# Fitting antibody loops to a DUF7674 protein

This site asks a binder to do two chemical jobs at once. Its mostly helical surface mixes acidic and basic side chains with hydrophobic ones, so covering the greasy parts risks stripping water from a charge without offering it a partner. The target is a bacterial DUF7674 domain-containing protein, and the binder is an antibody Fv. Every structure and outcome here is a model prediction, not an experimental result.

Target sequence: MSKQQVPLDKFPSYWSELFPEFKESEEFDETNMGIPYTFLADFGRFFMDRLRKAGETDAVVKKTFTVMNEMFNDPATDPEVINLMQIELCEILASSKKGLALATKLLSGKSLEYLNMARKWLNPVNY

Starting heavy and light chains: VH: QVQLQQSGAEVKKPGESLKISCEASGYSLTDLFIGWVRQMPGKGLEWMGIIDLYESESRYSPPFQGQVTITADRSITTAYLEWSSLKASDTAMYYCARMGPTRSSPDIDPWGQGTLVTVSS VL: DIQMTQSPDSLAVSLGERATINCESSQTSSLSDNLNIFPAWYQQKPGQPPKLLISWGSRRASGVPDRFSGSGSGTSFTLTISSLQAEDVAVYYCQQHQFMFVTFGQGTRLEIK

Modelled complex:
């Protein structure tokens, strides 16, 4: 049916077909296909490596931000998938200066709201 | 395989400075987060803070904010825990451990062997 | 802030018997109301660093014997040792992650009865 209605337990299959480059990467662990949070954490590391090396010119980076905007801003997206993406994508982006800067530029609407919620919790603190 | 090697035990007096180290090997630099955990004699585990070696960014648990400094030298993949002025209450075992940035990242594994710090007059 | 409270503080169990350690989180570590995050469990023996036993609430770490299992949902979680062995004498900690902040339970000392 619609990709925006993918349930949590089917998300790894959906996402891995959307990102064939991830399936071929060192970060991909097939045994995590049954654990959506660990699966997307693996993708997050793969995605951040590309973001840090090539930024928004990388095709995986562009596509990830596009899909984040589509899914976070679609009210039909499964709330469980919204939580998954908030935790595994917004948190890792907010933990990186380059990631946060690029995500702030490219995310909009609900996507940007979720990113900013992650920022509140990951405030770097030095004396 | 990731390994963490900590500097040796320290015996210090109150008011002295100290910097202990945690050297990491066998991993990717871009995914290296090192946390510090204090264990006072006979007590439980206390999270102190974390450093992202790639971003060179530190974050602290509130009780430790302003009490210690966590730094790194990513050219030798080493994290540090520093005191500008030790107190007797800093006497504890200090562990470093590899940590992930999110709630679903690998839990705290591996751990360093620990550095015993004794501060007495 | 998330608090992790373990019970009991100490526990004595006969060899070969079941040991049960509970951990209660003051709330889920979630950006929304519809997510439960399962804690990790650690074993610490005297003079040693902590050792990861269980991740993601129920996933045993490499080399951890089958007698260790984790379970629970919501804010209430349990570590079970199905048949206590002498080498299981240790302090056990539950732990939860939230935006790179870690919270440990206060620990449960397990002894042979």
């Amino acid at each position: 049916m619609s990709k925006q209605q993918v349930p949590l337990d089917k998300f790894p299959s959906y996402w891995s077909e959307l990102f064939p480059e991830f399936k071929e990467s060192e970060e991909f662990d097939e045994t995590n296909m049954g654990i959506p949070y660990t699966f997307l954490a693996d993708f997050g590391r793969f995605f951040m490596d590309r973001l840090r090396k090539a930024g928004e010119t990388d095709a995986v980076v562009k596509k990830t931000f596009t899909v984040m905007n589509e899914m976070f801003n679609d009210p039909a997206t499964d709330p469980e998938v919204i939580n998954l993406m908030q935790i595994e994508l917004c948190e890792i982006l907010a933990s990186s200066k380059k990631g946060l800067a690029l995500a702030t530029k490219l995310l909009s609407g609900k996507s940007l709201e979720y990113l900013n919620m992650a920022r509140k919790w990951l405030n770097p603190v030095n004396y | 395989q990731v390994q963490l090697q900590q500097s040796g035990a320290e015996v210090k007096k109150p008011g002295e400075s100290l910097k202990i180290s945690c050297e990491a090997s066998g991993y990717s630099l871009t995914d290296l987060f090192i946390g510090w955990v204090r264990q006072m004699p006979g007590k439980g585990l206390e999270w102190m803070g974390i450093i992202d070696l790639y971003e060179s960014e530190s974050r602290y648990s509130p009780p430790f904010q302003g009490q210690v400094t966590i730094t790194a030298d990513r050219s030798i993949t080493t994290a540090y825990l520093e005191w500008s002025s030790l107190k007797a209450s800093d006497t504890a075992m200090y562990y470093c451990a590899r940590m992930g940035p999110t709630r679903s990242s690998p839990d705290i594994d591996p751990w360093g062997q620990g550095t015993l710090v004794t501060v007495s007059s | 802030d998330i608090q992790m409270t373990q019970s009991p503080d100490s526990l004595a169990v006969s060899l070969g018997e079941r040991a049960t350690i509970n951990c209660e989180s003051s709330q889920t570590s979630s950006l929304s109301d519809n997510l439960n995050i399962f804690p990790a469990w650690y074993q610490q023996k005297p003079g040693q660093p902590p050792k990861l036993l269980i991740s993601w609430g129920s996933r045993r770490a490499s080399g951890v014997p089958d007698r260790f299992s984790g379970s629970g949902s919501g804010t209430s979680f349990t570590l079970t040792i199905s048949s206590l062995q002498a080498e299981d004498v240790a302090v056990y900690y539950c732990q939860q992650h939230q935006f790179m902040f870690v919270t440990f339970g206060q620990g449960t000392r397990l002894e042979i009865k």

Numbering runs sequentially along each chain. Each mutant is built on and compared with the reference, meaning the best design so far.

## Mutant 1

The edits are heavy D to E at position 31 (CDR-H1), heavy E to F at position 55 (CDR-H2) and light L to S at position 35 (CDR-L1). Predicted affinity is maintained.

Heavy E55 has a salt bridge to target R52 and hydrogen bonds to target S96 and the K97 backbone. F55 trades these for packing against R52, S96 and K98. Heavy E31 only grazes target R45, and light S35 lets go of target Y37. New packing may offset the losses, but the edits can't be separated. The starting design stays the reference.

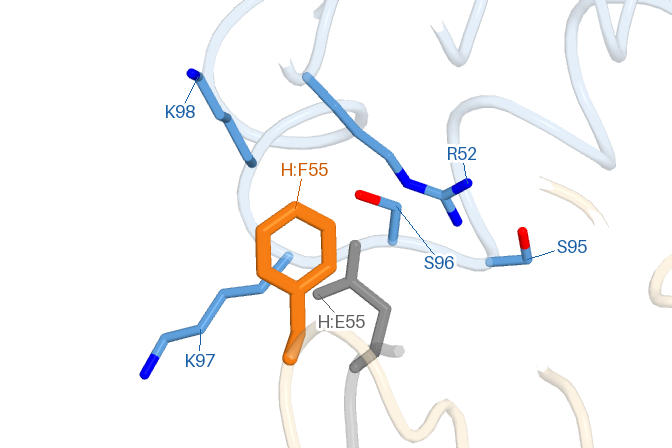
Heavy E to F at position 55 near target R52 and S95 to K98, with the old side chain gray, the new one orange and target residues blue. Only one of the repeated predictions is pictured each time, with dashes for its possible hydrogen bonds; some don't hold up in repeat predictions, and the text doesn't count them.

## Mutant 2

For light N to I at position 34, in CDR-L1, computed affinity holds steady.

A hydrogen bond to target N83 becomes a packing contact with the same residue. Light S32 also loses its bond to N83, while light W56 gains one to target T38. This spot seems to accept polar or nonpolar contact, and the edit is not kept.

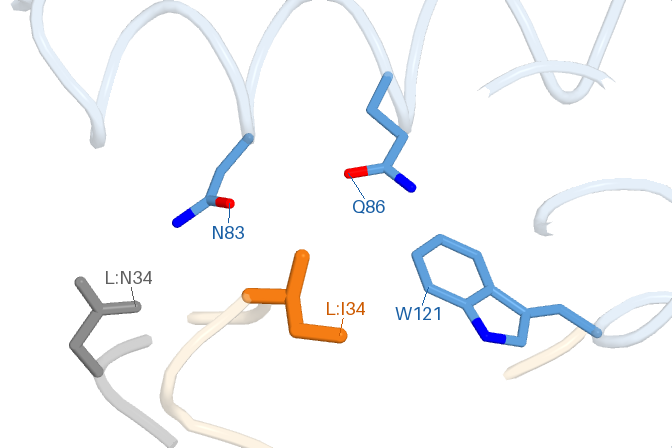
Light N to I at position 34 near target N83, Q86 and W121, with the old binder overlaid on the new pose.

## Mutant 3

Here we have heavy E to D at position 55 and light Q to P at position 98 (CDR-L3). The calculations rate the pair neutral toward complex formation.

Aspartate keeps the charge but is a methylene shorter, and it loses both the salt bridge to target R52 and the hydrogen bonds. Light 98 skims target W121 either way. Heavy T102 gains packing on target I92, and light M100 on target P124, which may compensate. Neither edit carries forward.

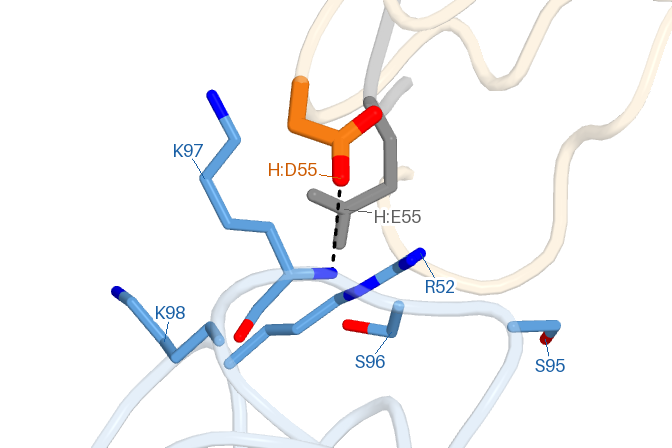
Heavy E to D at position 55 beside target R52 and S95 to K98.

## Mutant 4

With heavy P to V at position 101 in CDR-H3, the binder is predicted to outbind the reference.

Proline rests on target I92, while valine covers both I92 and S95. The pose shifts, bringing heavy T102 onto I92 and light F99 onto S95, although some CDR-L1 contacts go. A compact branched side chain probably fits this patch better, and removing proline's ring may let the loop settle. This becomes the reference.

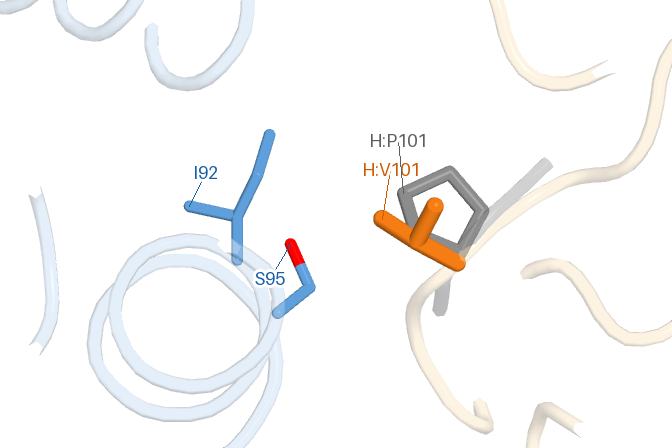
Heavy P to V at position 101 beside target I92 and S95.

## Mutant 5

This mutant combines heavy D to N at position 31 with light M to Q at position 100 (CDR-L3). It is predicted to bind far more tightly than the reference.

Heavy N31 keeps the packing on target R45 and adds a hydrogen bond to its backbone. Next door, heavy T30 now bonds to target D49 and R52 and packs against K53. Unlike aspartate, an amide can donate hydrogen bonds, and it avoids putting negative charge near D49. Light Q100 also reaches target L122, where methionine had no lasting contact, so credit can't be assigned to either edit alone. Both enter the reference.

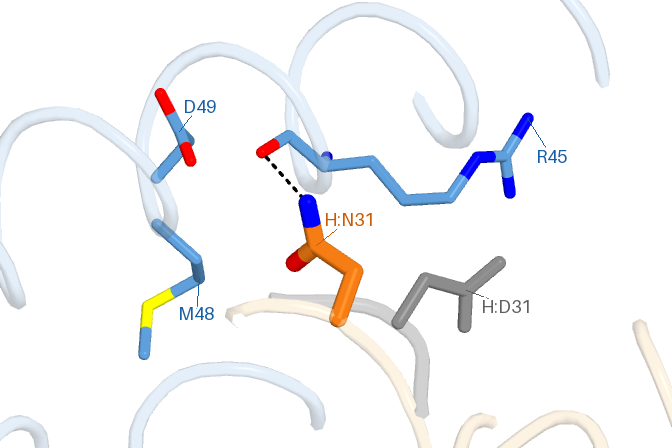
Heavy D to N at position 31 with target R45, M48 and D49.

## Mutant 6

The edits are heavy R to L at position 103 (CDR-H3) and light F to V at position 99 (CDR-L3). Predicted affinity worsens sharply.

In the reference, heavy R103 forms a salt bridge with target E91, and both it and light F99 lie against target W121. Leucine can't pair with a carboxylate, and valine offers less surface than an aromatic ring. Either could matter, but the mutant has no reliable pose to inspect. Both are dropped.

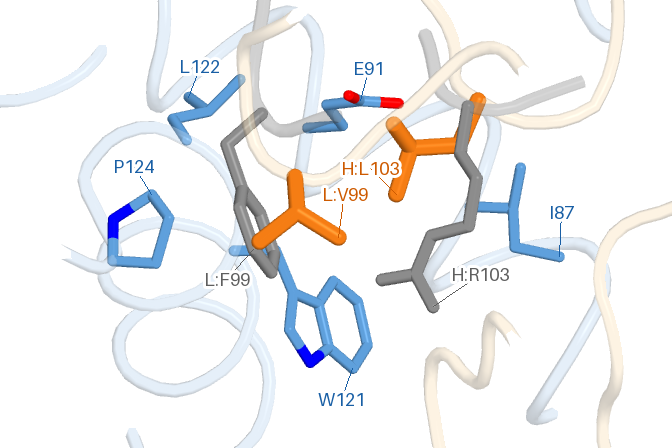
Heavy R to L at position 103 and light F to V at position 99, with target I87, E91, W121, L122 and P124.

## Mutant 7

For heavy V to H at position 101, computed affinity declines steeply.

Histidine still meets target I92 but swaps S95 for R45. The pose moves, heavy T102 loses its packing on target E91, and the heavy R103 backbone loses its hydrogen bond there. A larger, polar ring likely fits poorly where proline and valine are accepted, disturbing the rest of CDR-H3. Valine stays.

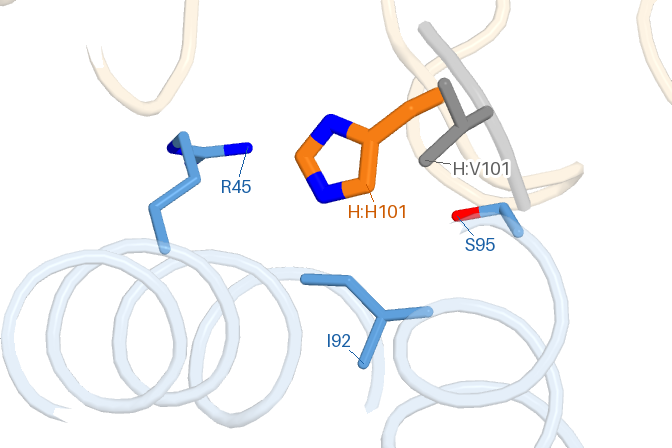
Heavy V to H at position 101 among target R45, I92 and S95.

## Mutant 8

Take heavy N to D at position 31 together with heavy E to D at position 55. The calculations indicate that they strongly disfavor complex formation.

Heavy D31 loses its hold on target R45, and heavy T30 releases target D49, R52 and K53. Heavy D55 gives up the R52 salt bridge and the hydrogen bonds along target S96 to K98. Two neighboring polar networks disappear together, which plausibly explains the size of the drop. The reference stands.

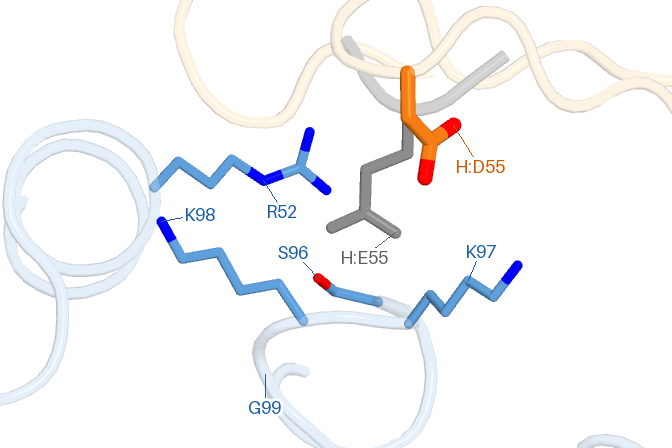
Heavy E to D at position 55 with target R52 and S96 to G99.

## Mutant 9

With light S to P at position 30 in CDR-L1, the binder is expected to match the reference.

Serine has no persistent contact, whereas proline sits against target W121, a common ring-on-ring pairing. However, light L31 comes off target I87, and light L35 moves from target Y37 to N83. It looks like an even trade, and the edit is left behind.

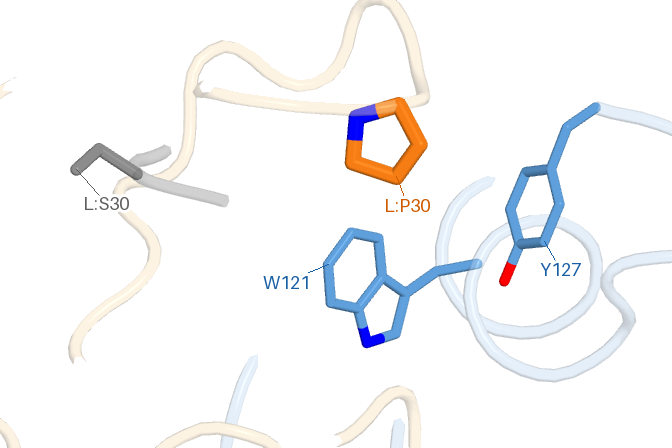
Light S to P at position 30 near target W121 and Y127, with the old binder overlaid on the new pose.

## Mutant 10

This mutant carries heavy T to L at position 102 (CDR-H3), light L to Y at position 31 and light N to R at position 34 (both CDR-L1). It is predicted to bind far less tightly than the reference.

Heavy T102 hydrogen-bonds to target E88 while packing on E88, E91 and I92. Leucine lacks the hydroxyl and contacts target A41 and I92 instead. Light Y31 gains a bond to target E91, and light R34 replaces a bond to target E80 with packing. Losing threonine's mixed character is a plausible cause, though it isn't isolated. None is kept.

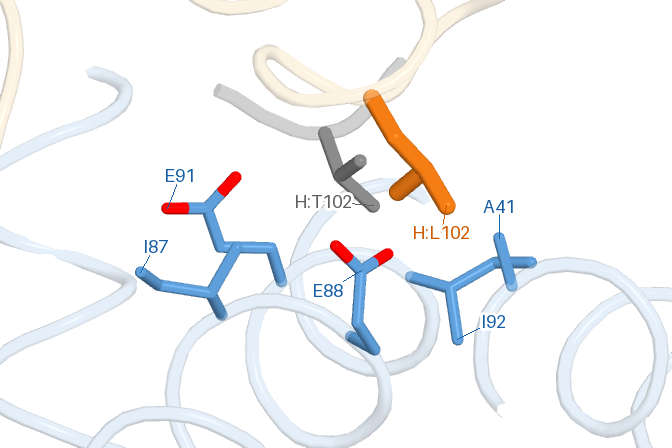
Heavy T to L at position 102 with target A41, I87, E88, E91 and I92.

## Mutant 11

The edits are heavy S to L at position 28 (CDR-H1), heavy R to W at position 103 and light L to Q at position 31. Predicted affinity worsens greatly.

Heavy W103 keeps the backbone hydrogen bond to target E91 and packs on target I87, but loses the salt bridge and the W121 contact. Heavy L28 gives up a faint touch on target D49, and light Q31 moves from I87 to W121. The lost charge pair is the leading suspect among these changes. All are discarded.

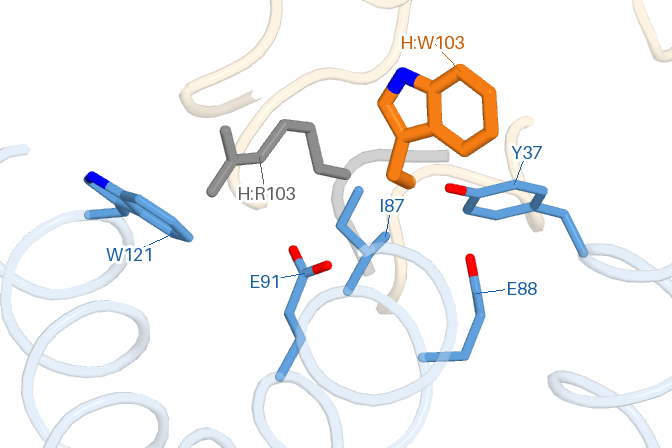
Heavy R to W at position 103 with target Y37, I87, E88, E91 and W121.

## Mutant 12

For heavy E to D at position 55 on its own, computed affinity declines.

The shorter acid only brushes target R52 and K97, so reach seems to matter in this reference. Yet mutants 1 and 3 replace E55 in the starting design without a net penalty, so its value probably depends on the pose or accompanying edits. The drop is milder than in mutant 8, suggesting that heavy N31 also contributes. Glutamate stays.

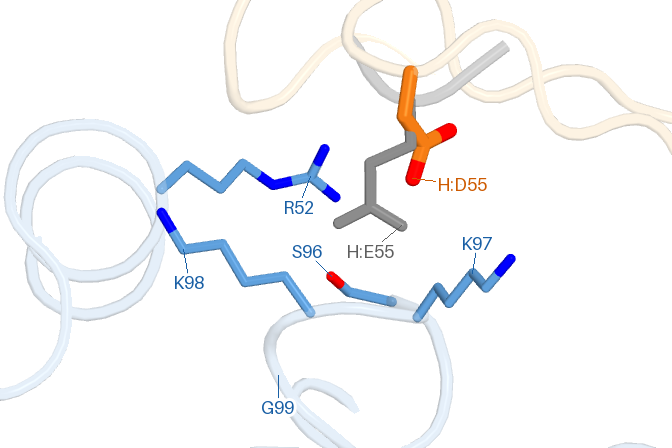
Heavy E to D at position 55 next to target R52 and S96 to G99.

## Mutant 13

This pair is heavy R to N at position 103 and heavy S to N at position 104, both in CDR-H3. The calculations indicate that it heavily disfavors complex formation.

In the reference, these residues engage target E91 and E88 respectively. Asparagine lacks arginine's charge and length, and is bulkier than serine. No trustworthy pose emerges, so any mechanism is a guess. The reference is unchanged.

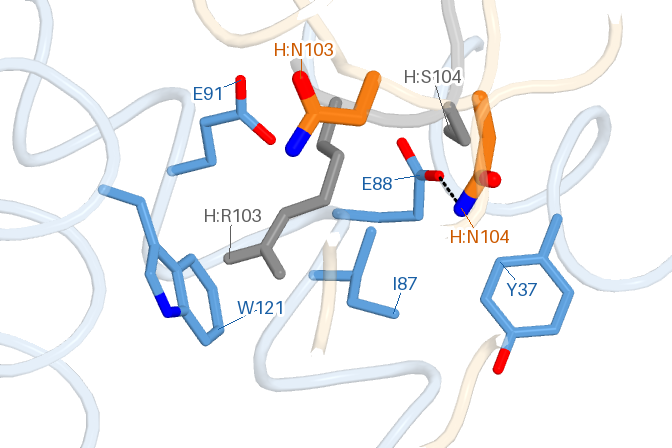
Heavy R to N at position 103 and S to N at position 104, with target Y37, I87, E88, E91 and W121.

## Mutant 14

With heavy S to N at position 28, heavy Y to W at position 54 (CDR-H2) and heavy S to T at position 105 (CDR-H3), the binder is predicted to outbind the reference.

Heavy W54 lies against target R52 as tyrosine does, and its larger ring may better suit the guanidinium. Heavy N28 just reaches target D49 and K53, and heavy T105 grazes target A41. These modest changes don't clearly explain the gain or single out an edit. All three join the reference.

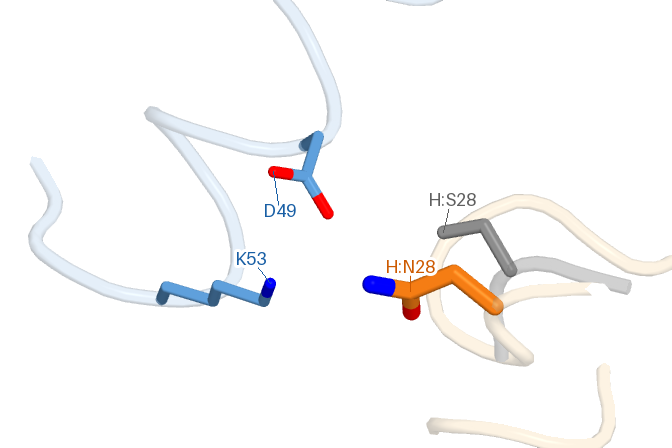
Heavy S to N at position 28 near target D49 and K53.

## Mutant 15

The mutant with heavy I to L at position 108, in CDR-H3, is predicted to bind about as tightly as the reference.

Neither isomer makes a sustained target contact, so a conservative swap probably has little to act on. Isoleucine stays.

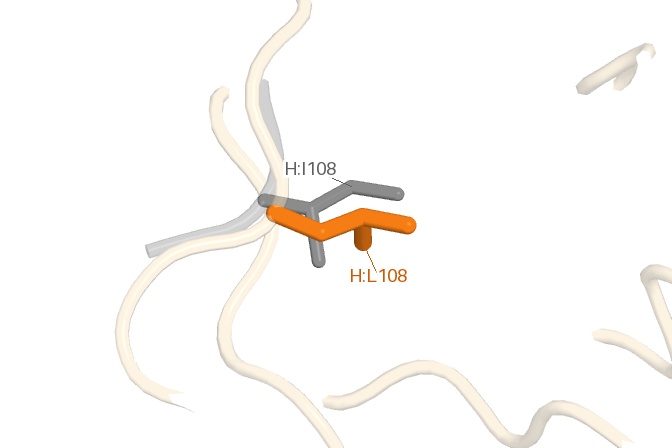
Heavy I to L at position 108, with no target residue close enough to draw.

## Mutant 16

The edits are heavy V to K at position 101 and light L to V at position 31. Predicted affinity worsens sharply.

Heavy K101 keeps target I92 but loses S95 and brings positive charge close to target R52. The pose shifts, and heavy T102 comes off target E91 and I92. Light V31 firms up a loose contact with target W121. Repulsion and excess length at heavy 101 are the likelier causes, consistent with histidine's poor fit there. Both edits are dropped.

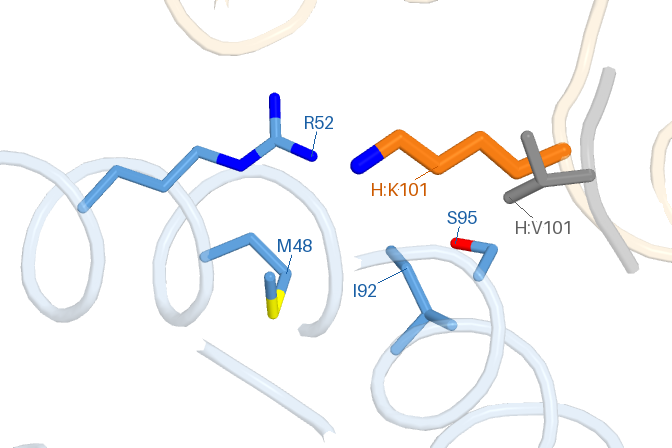
Heavy V to K at position 101 with target M48, R52, I92 and S95.

## Mutant 17

For heavy F to W at position 33 (CDR-H1), light L to F at position 31 and light P to T at position 39 (both CDR-L1), computed affinity holds steady.

Heavy W33 loosens the packing on target S95, while light F31 moves from marginal contacts to packing on target N83 and I87. Light 39 has no regular contact either way. Gains and losses may cancel, and the reference stays.

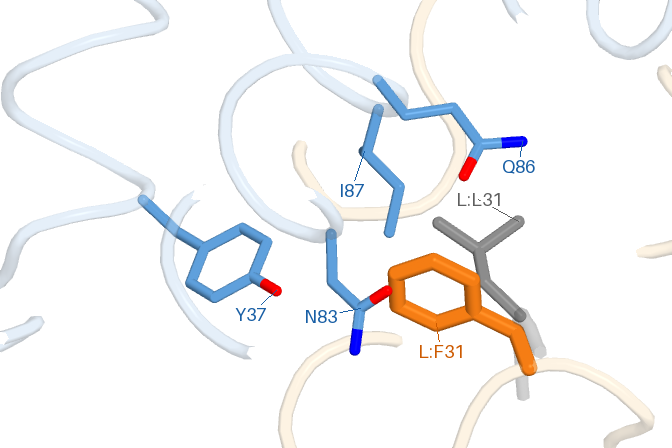
Light L to F at position 31 with target Y37, N83, Q86 and I87, with the old binder overlaid on the new pose.

## The resulting design

Mutant 14 is the overall best, with a confidently modelled interface and predicted binding far better than the start. It carries heavy N28, N31, W54, V101 and T105, plus light Q100.

Final heavy and light chains: VH: QVQLQQSGAEVKKPGESLKISCEASGYNLTNLFIGWVRQMPGKGLEWMGIIDLWESESRYSPPFQGQVTITADRSITTAYLEWSSLKASDTAMYYCARMGVTRSTPDIDPWGQGTLVTVSS VL: DIQMTQSPDSLAVSLGERATINCESSQTSSLSDNLNIFPAWYQQKPGQPPKLLISWGSRRASGVPDRFSGSGSGTSFTLTISSLQAEDVAVYYCQQHQFQFVTFGQGTRLEIK

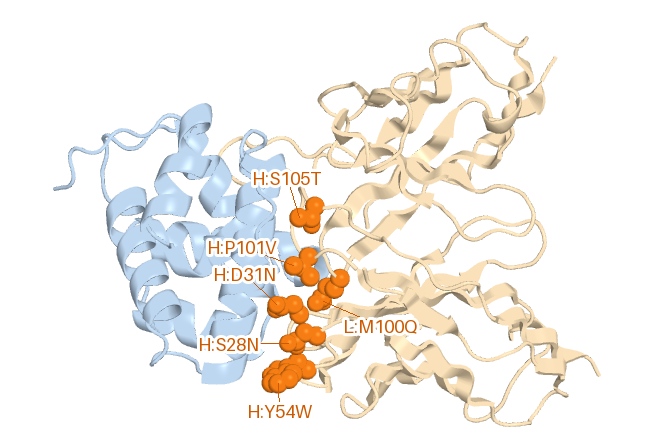
The whole final complex, with the target pale blue, the binder pale orange and side chains that differ from the start as orange spheres.

## What this target wants

The predictions favor a CDR-H3 with a compact hydrophobe at heavy 101 against target I92 and S95, small hydroxyl side chains at heavy 102 and 104 for target E88, and arginine at heavy 103 for target E91 and W121. Every mutant replacing that arginine fares far worse, though each carries other edits.

Around target R45 to K53, they favor a neutral amide at heavy 31 beside heavy T30, with an aromatic at heavy 54. In the improved designs, heavy 55 benefits from glutamate's reach to target R52 and the S96 to K98 stretch, while heavy D52 and E57 pair with target R52 and K97. Light Q98 to F101 cover target W121 to P124 with amides and aromatic rings, and several CDR-L1 edits are tolerated.

The changes to avoid, on these predictions, are large polar or positive side chains at heavy 101, a return to aspartate at heavy 31, shortening heavy E55, and removing CDR-H3's partners for the target's glutamates.